Interviewer: The target is an exosome subunit from an unclassified member of the Methanosarcinaceae, possibly just one domain of it. Its sequence is: MIHYIHFRVITHATEDLSGVLAALDFFLLPCLSPKDNLSELVETISVEGHFGNPMSVTTAELKRNSSCMKFSKLFQENITEEDRELLRSQMPERLDDDLNFYMRFSKQDAALGRLRLTDSSDAIFVKIKIETYPKCWEKAGLIVEELFG

The starting binder, a 65-residue minibinder, is: DEEFYEYLIELFQKGYANGLPVTLQDLREAKKELNKLPNKEEKKQFVESFEKRIEKRIAEIKKRQ

Structure prediction before any mutation:
């Protein structure tokens, strides 16, 4: 079972925050549930980067079962076959011992309504927390494989 | 109550899926306006007015395609 989905994205000093938030909306708007706490769904904080340059870190979490199911639908409807196969091949390296599954997606493509996997450090970072009873990496892997469709 | 809010979410999701430039912040603002209304009838009228506006905008986008 997917327990929650965490999103993290950085807005650099040269970027417009509203544009980066629009990229994040690609993931959040289709997945909203009435039970999500809208006022606490998204948090943006100011931080200092290397050499003291100002940056913003925006985070969001989908904590409700219905919202996480909507994310699975969004993912399956938008992932390219190329990226799906890449994630399948990389699953063991992306699923850690705490049952977190990690992906990074292009900010630019998300702002255009496209879901594209990226290796860039400047990306929308996604962490999917999986729960199994008892805790079992192999069972969590099967749950991740179901997400791939 | 929650039923009006749920429908408001669905309207935003429909608008977004059909290319309207709606954002999460727009939804937050709409929720705040909905919650200021004192009774179910005014909340119903708000949501129905919003629905008509969304449907008109979607129709305008499709007409230009």
């Amino acid at each position: 079972m997917i327990h929650y989905i965490h999103f993290r994205v950085i807005t650099h000093a040269t970027e417009d925050l509203s544009g980066v938030l629009a990229a994040l909306d690609f993931f959040l708007l289709p997945c909203l549930s009435p039970k999500d706490n809208l006022s606490e769904l998204v948090e943006t904080i100011s931080v200092e980067g290397h050499f003291g340059n100002p940056m913003s870190v925006t985070t969001a979490e989908l904590k409700r079962n219905s919202s996480c199911m909507k994310f699975s639908k969004l993912f399956q409807e938008n992932i390219t076959e190329e990226d799906r196969e890449l994630l399948r091949s990389q699953m063991p390296e992306r699923l850690d011992d705490d049952l977190n599954f990690y992906m990074r997606f292009s900010k630019q493509d998300a702002a255009l309504g496209r879901l594209r996997l990226t290796d860039s450090s400047d990306a929308i970072f996604v962490k999917i927390k999986i729960e199994t009873y008892p805790k079992c990496w192999e069972k969590a892997g099967l749950i991740v494989e179901e997400l791939f469709g | 109550d929650e039923e009006f809010y749920e429908y408001l979410i669905e309207l935003f999701q429909k608008g977004y899926a059909n290319g309207l430039p709606v954002t999460l912040q727009d939804l937050r603002e709409a929720k705040k306006e909905l919650n200021k209304l004192p009774n179910k009838e005014e909340k119903k009228q708000f949501v129905e007015s919003f629905e008509k506006r969304i449907e008109k905008r979607i129709a305008e986008i499709k007409k230009r395609q």

How does it sit on the target?

Designer: All the structures and binding effects here are computed, and none is measured. The binder lays two helices against a largely nonpolar patch, formed by the target's helical stretch around D25 to P30 and the loop that follows. From binder helix 1, E2, Y5, E6 and I9 gather around target P34, while Q13 and Y16 meet the region near target L29. From binder helix 2, L24 reaches target D25 and several leucines, and L27 and R28 rest against target L38.

Interviewer: The first step is Y to M at position 5, where the tyrosine lies against target P34 and L38. What happens?

Designer: Computed binding goes down. Methionine only grazes P34 and loses L38, although binder L24 picks up target L29. A broad ring probably bridges the proline and leucine better than a thin, flexible chain. The tyrosine stays.

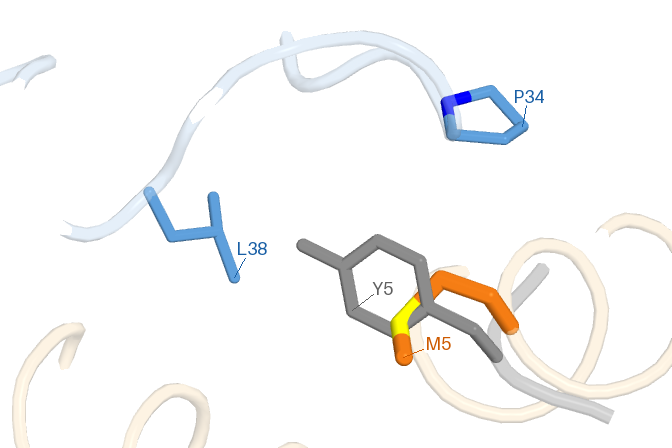
Y to M at position 5 beside target P34 and L38, with the old side chain in gray, the new one in orange and target residues in blue. Here and below, any dashes link polar atoms that lie close in one sampled model; a bond that most other predictions lack is treated as absent in the text.

Interviewer: What about K to A at position 63, a helix 3 lysine with no stable contact with the target?

Designer: That is predicted to be neutral. Alanine makes no lasting contact either, so there seems to be little at stake here. The parent sequence is unchanged.

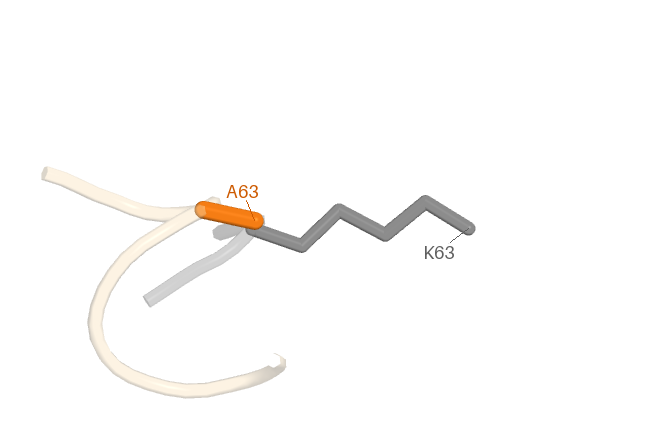
K to A at position 63, with no target residue near enough to draw.

Interviewer: Next is I to L at position 9. The isoleucine touches target P34.

Designer: Computed binding goes up sharply, and this becomes the parent sequence. Leucine reaches target L32 and S33 as well as P34, while binder Q13 gives up its packing on target P30 and binder L24 its packing on target L32. Leucine branches one carbon farther from the backbone than isoleucine, which likely lets it fit more of the loop. It also tends to suit a helix better.

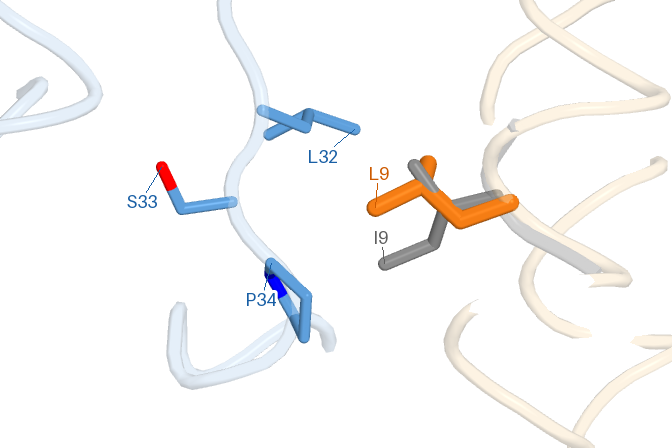
I to L at position 9, with target L32, S33 and P34.

Interviewer: Now take Q to M at position 13 with Y to Q at position 16. Binder Q13 hydrogen-bonds to the target backbone at L29 and L32. Binder Y16 now bonds to the backbone of target F26 and lies against F26, L29 and P30.

Designer: The pair is predicted to be strongly deleterious and is dropped. The binder can no longer be placed reliably, so there are no new contacts to read. Methionine cannot replace the amide's hydrogen bonds, and glutamine lacks the ring's flat surface. Either loss could be responsible.

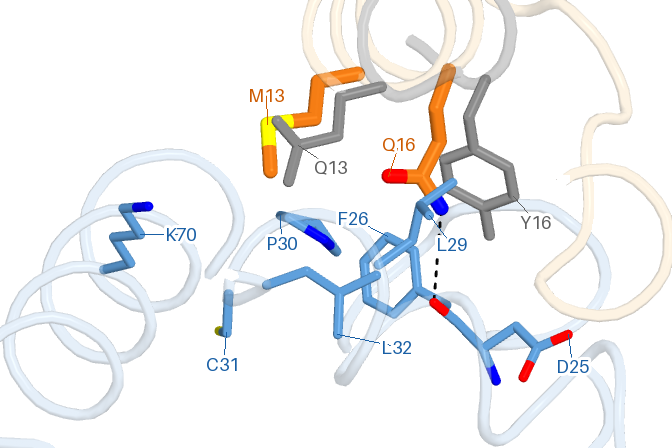
Q to M at position 13 and Y to Q at position 16, near target F26, L29, P30 and L32.

Interviewer: And Y to M at position 5 with L to T at position 27? The tyrosine covers target P34 and L38, and the leucine also touches L38.

Designer: Computed binding falls steeply, leaving no trustworthy binding arrangement, so neither is kept. Both mutations plausibly remove nonpolar cover from target L38. The methionine was unfavorable alone, but in an earlier parent sequence, so the threshold of damage from threonine by itself is unknown.

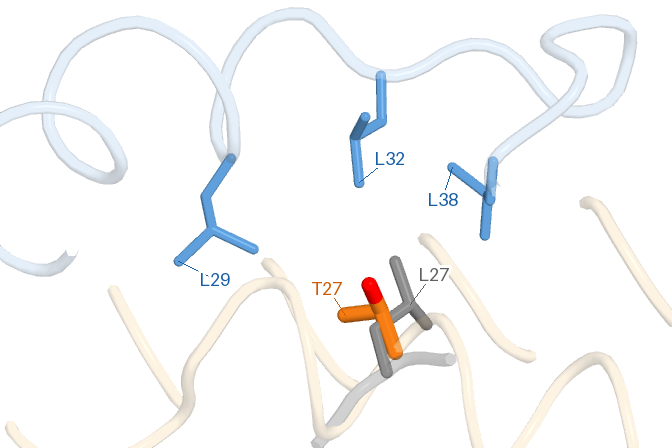
L to T at position 27, with target L29, L32 and L38.

Interviewer: What does Q to D at position 13 do alone, replacing the amide that bonds to the backbone of target L29 and L32?

Designer: It is predicted to be highly deleterious, and the binder's placement is again uncertain. Aspartate is shorter, charged and normally unable to donate a hydrogen bond. Methionine cannot donate one either, which suggests that glutamine's reach and donor group matter here. Q13 remains.

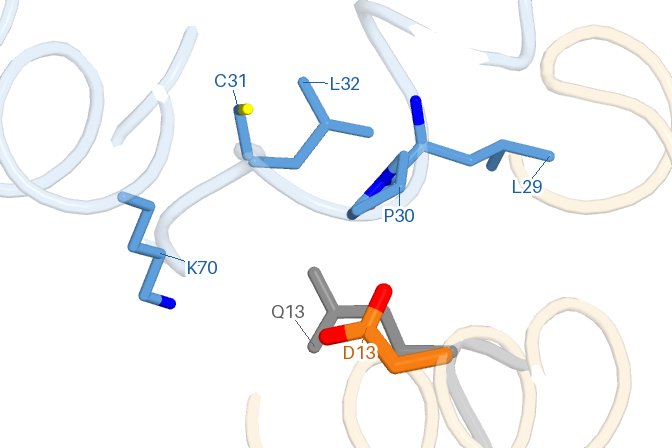
Q to D at position 13, overlaid on the parent's pose, near target L29, P30, C31 and L32.

Interviewer: Then comes E to P at position 6 with L to G at position 27. The glutamate sits against target P34, and the leucine against target L38.

Designer: Computed binding drops, and the pair is set aside. Proline still touches P34, but glycine hardly reaches L38. Lost packing could explain it, as could the tendency of both proline and glycine to destabilize helices. Their shares cannot be separated.

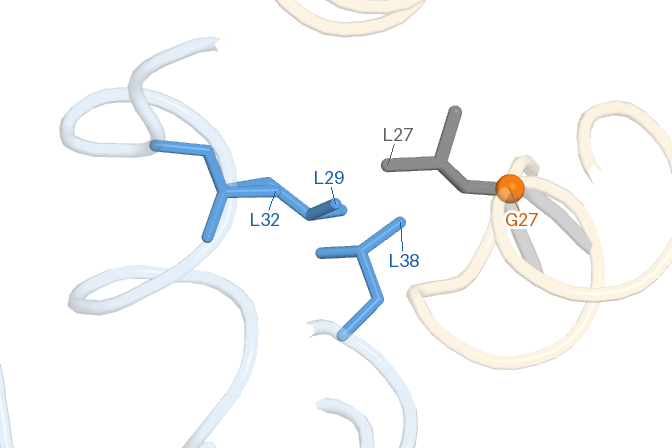
L to G at position 27, with target L29, L32 and L38.

Interviewer: How about K to L at position 31, where the lysine just brushes target L38?

Designer: The mutation is predicted to be very deleterious, so lysine stays. Leucine also just brushes L38. Meanwhile, binder Y5 leaves L38 and gains a hydrogen bond to the backbone of target D36. That rearrangement may contribute, but the contacts don't really explain so large a loss.

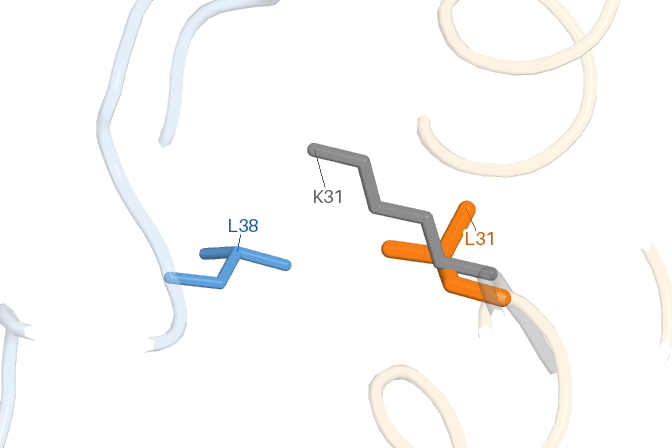
K to L at position 31, beside target L38.

Interviewer: The next step is R to L at position 28. In this parent sequence, the arginine leans on target L38.

Designer: Computed binding holds about level. Leucine keeps L38 and adds target S39, so it can apparently stand in for the nonpolar stem of arginine. The added contact brings no predicted gain, and arginine is retained.

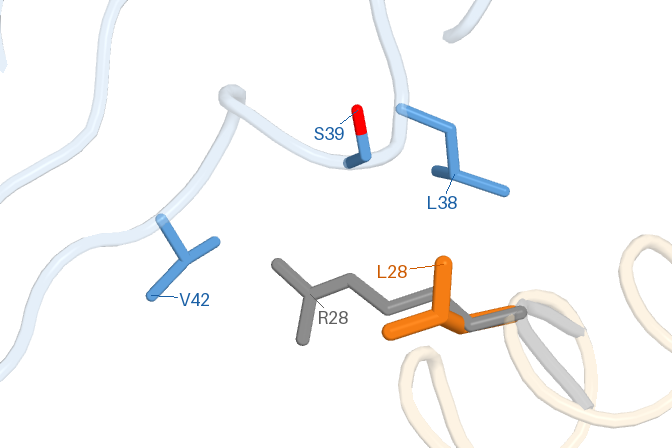
R to L at position 28, with target L38, S39 and V42.

Interviewer: What about E to M at position 2 with L to V at position 24? Binder E2 now has no persistent contact. Binder L24 touches target L29 and L41, and its backbone hydrogen-bonds to target D25.

Designer: Together they are predicted to be beneficial, and both enter the parent sequence. Methionine settles against target P34. Valine keeps the backbone bond and the L29 contact, and trades packing on L41 for packing on D25. Extra nonpolar cover on the proline may help, or a smaller residue may seat helix 2 more snugly. Neither mutation appears alone, so the credit belongs to the pair.

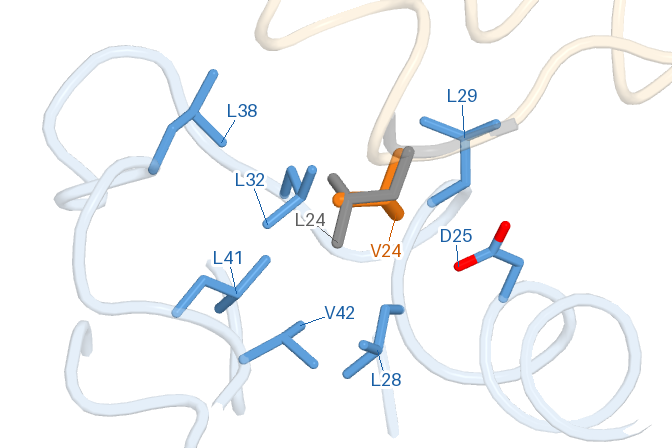
L to V at position 24, with target residues including D25, L29 and L41.

Interviewer: Now K to E at position 31, with the lysine resting on target L38 in the new parent sequence.

Designer: This is predicted to be neutral and isn't carried forward. Glutamate rests on L38 too, so the sign of the charge seems unimportant. Given the leucine result, the position may prefer a flexible chain with a polar tip, although the parent sequences differ.

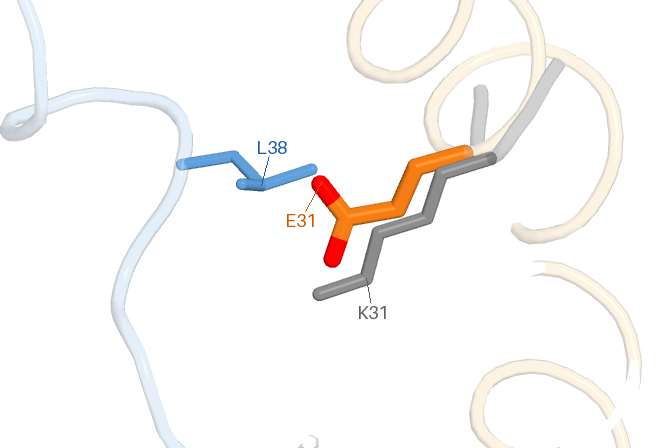
K to E at position 31, beside target L38.

Interviewer: And F to Q at position 50, in helix 3, where the phenylalanine has no regular contact with the target?

Designer: Computed binding is essentially unchanged, and phenylalanine stays. Glutamine doesn't engage the target either, which probably explains the result. It says little about how stable the binder would be alone.

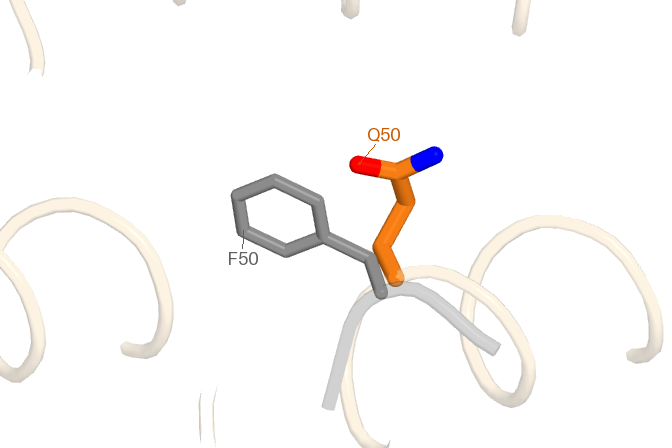
F to Q at position 50, with no target residue within drawing range.

Interviewer: Consider K to A at position 36 with I to K at position 61. Neither original residue holds a contact with the target.

Designer: The combination is predicted to be neutral, so the parent sequence stands. Both replacements also stay clear of the target, presumably too far away to matter.

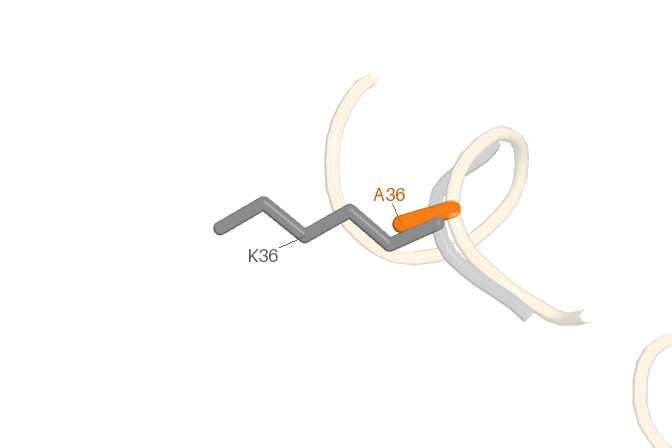
K to A at position 36, with no target residue close enough to show.

Interviewer: What follows from E to Y at position 6, where the glutamate touches target P34?

Designer: Computed binding goes down a long way, and the mutation is discarded. The binder shifts on the target, the tyrosine finds no stable contact, and binder Y16 loses its packing on target F26. The ring may be too bulky for the original arrangement around P34, which the smaller proline could still touch.

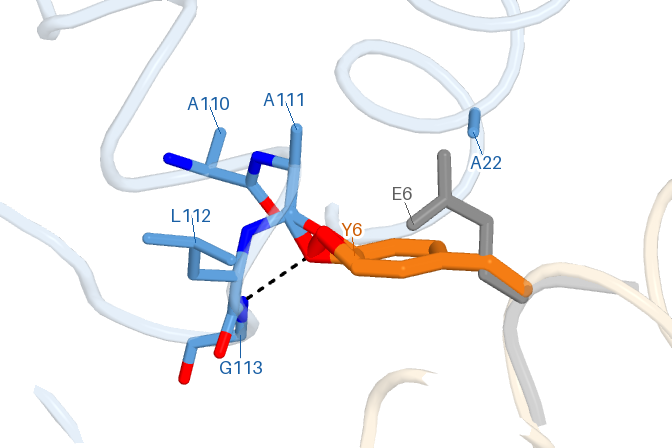
E to Y at position 6, with the parent binder overlaid on the new pose, near target A22 and A110 to G113.

Interviewer: Next is T to S at position 23, a loop residue that lightly touches target D25 and L29.

Designer: Computed binding stays much the same. Serine makes the same glancing contacts, so threonine's extra methyl group appears to add little. The parent sequence keeps threonine.

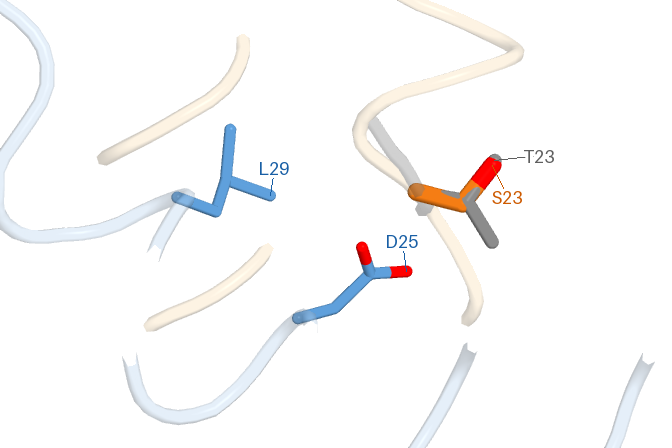
T to S at position 23, with target D25 and L29.

Interviewer: What about Y to F at position 5 and Y to F at position 16? Binder Y5 spans target P34 and L38. Binder Y16 covers target F26, L29 and P30 and bonds to the F26 backbone.

Designer: The pair is predicted to be deleterious, and both tyrosines stay. The phenylalanines preserve the packing, but without a hydroxyl, position 16 loses its hydrogen bond. That is a plausible cause, though a contribution from position 5 cannot be excluded.

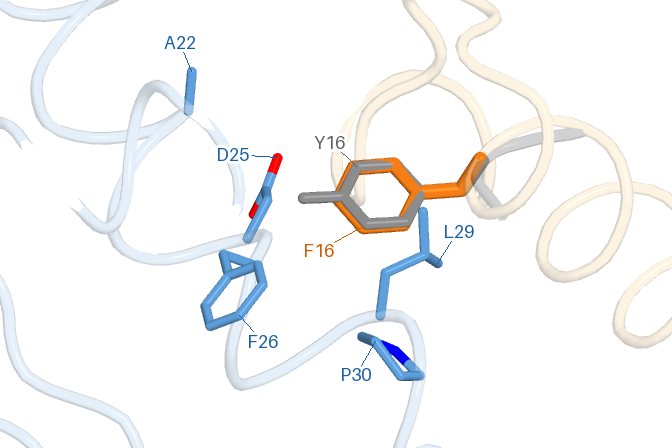
Y to F at position 16, with target residues including F26, L29 and P30.

Interviewer: And L to K at position 9 with K to V at position 31? The leucine lies along target L32, S33 and P34, and the lysine touches target L38.

Designer: Computed binding falls heavily, with no dependable placement of the binder, and the pair is dropped. A charge at position 9 would likely be costly against that nonpolar stretch. But valine also makes position 31 nonpolar, as the unfavorable leucine did, so both are suspects.

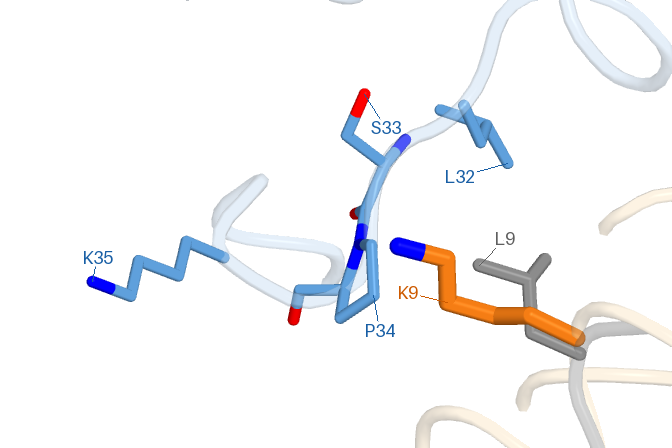
L to K at position 9, overlaid on the parent's pose, near target L32, S33, P34 and K35.

Interviewer: Which design comes out best overall?

Designer: The one carrying I to L at position 9, E to M at position 2 and L to V at position 24. Its predicted binding is far better than the starting design's, and its interface is modelled with confidence. Its sequence is: DMEFYEYLLELFQKGYANGLPVTVQDLREAKKELNKLPNKEEKKQFVESFEKRIEKRIAEIKKRQ

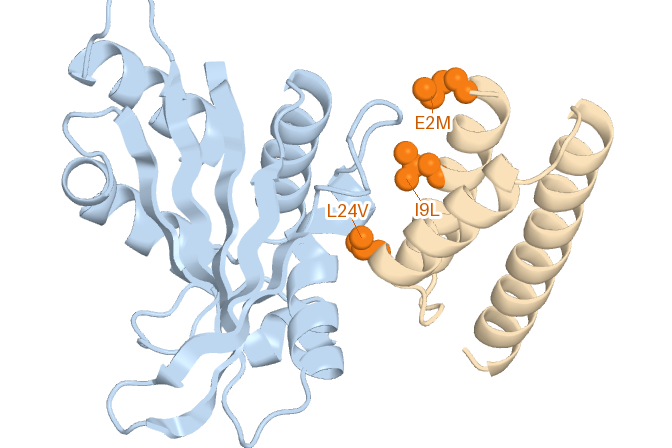
The whole final complex, with the target in pale blue, the binder in pale orange and side chains that differ from the start as orange spheres.

Interviewer: So what does this target want from a binder?

Designer: The predictions favor close nonpolar packing on the target's loop, together with hydrogen bonds to its backbone. Around target P34, that means leucine at binder position 9, the clearest single gain, and tyrosine at position 5 bridging to target L38. Methionine at position 2 is favored as a pair with valine at position 24, whose backbone bonds to target D25.

They also favor glutamine at binder position 13 and tyrosine at position 16, bonding to the target backbone at L29 and L32 and at F26, respectively. Against target L38, binder position 27 appears to need leucine's bulk, though it never changes alone. Position 28 accepts arginine or leucine, and position 31 lysine or glutamate.

They argue against aspartate at binder position 13, methionine at 5, tyrosine at 6 and leucine at 31. With less certainty, they discourage a charge at 9, losing the hydroxyl at 16 and putting helix breakers in the interface. The changes away from the target leave computed binding about where it was.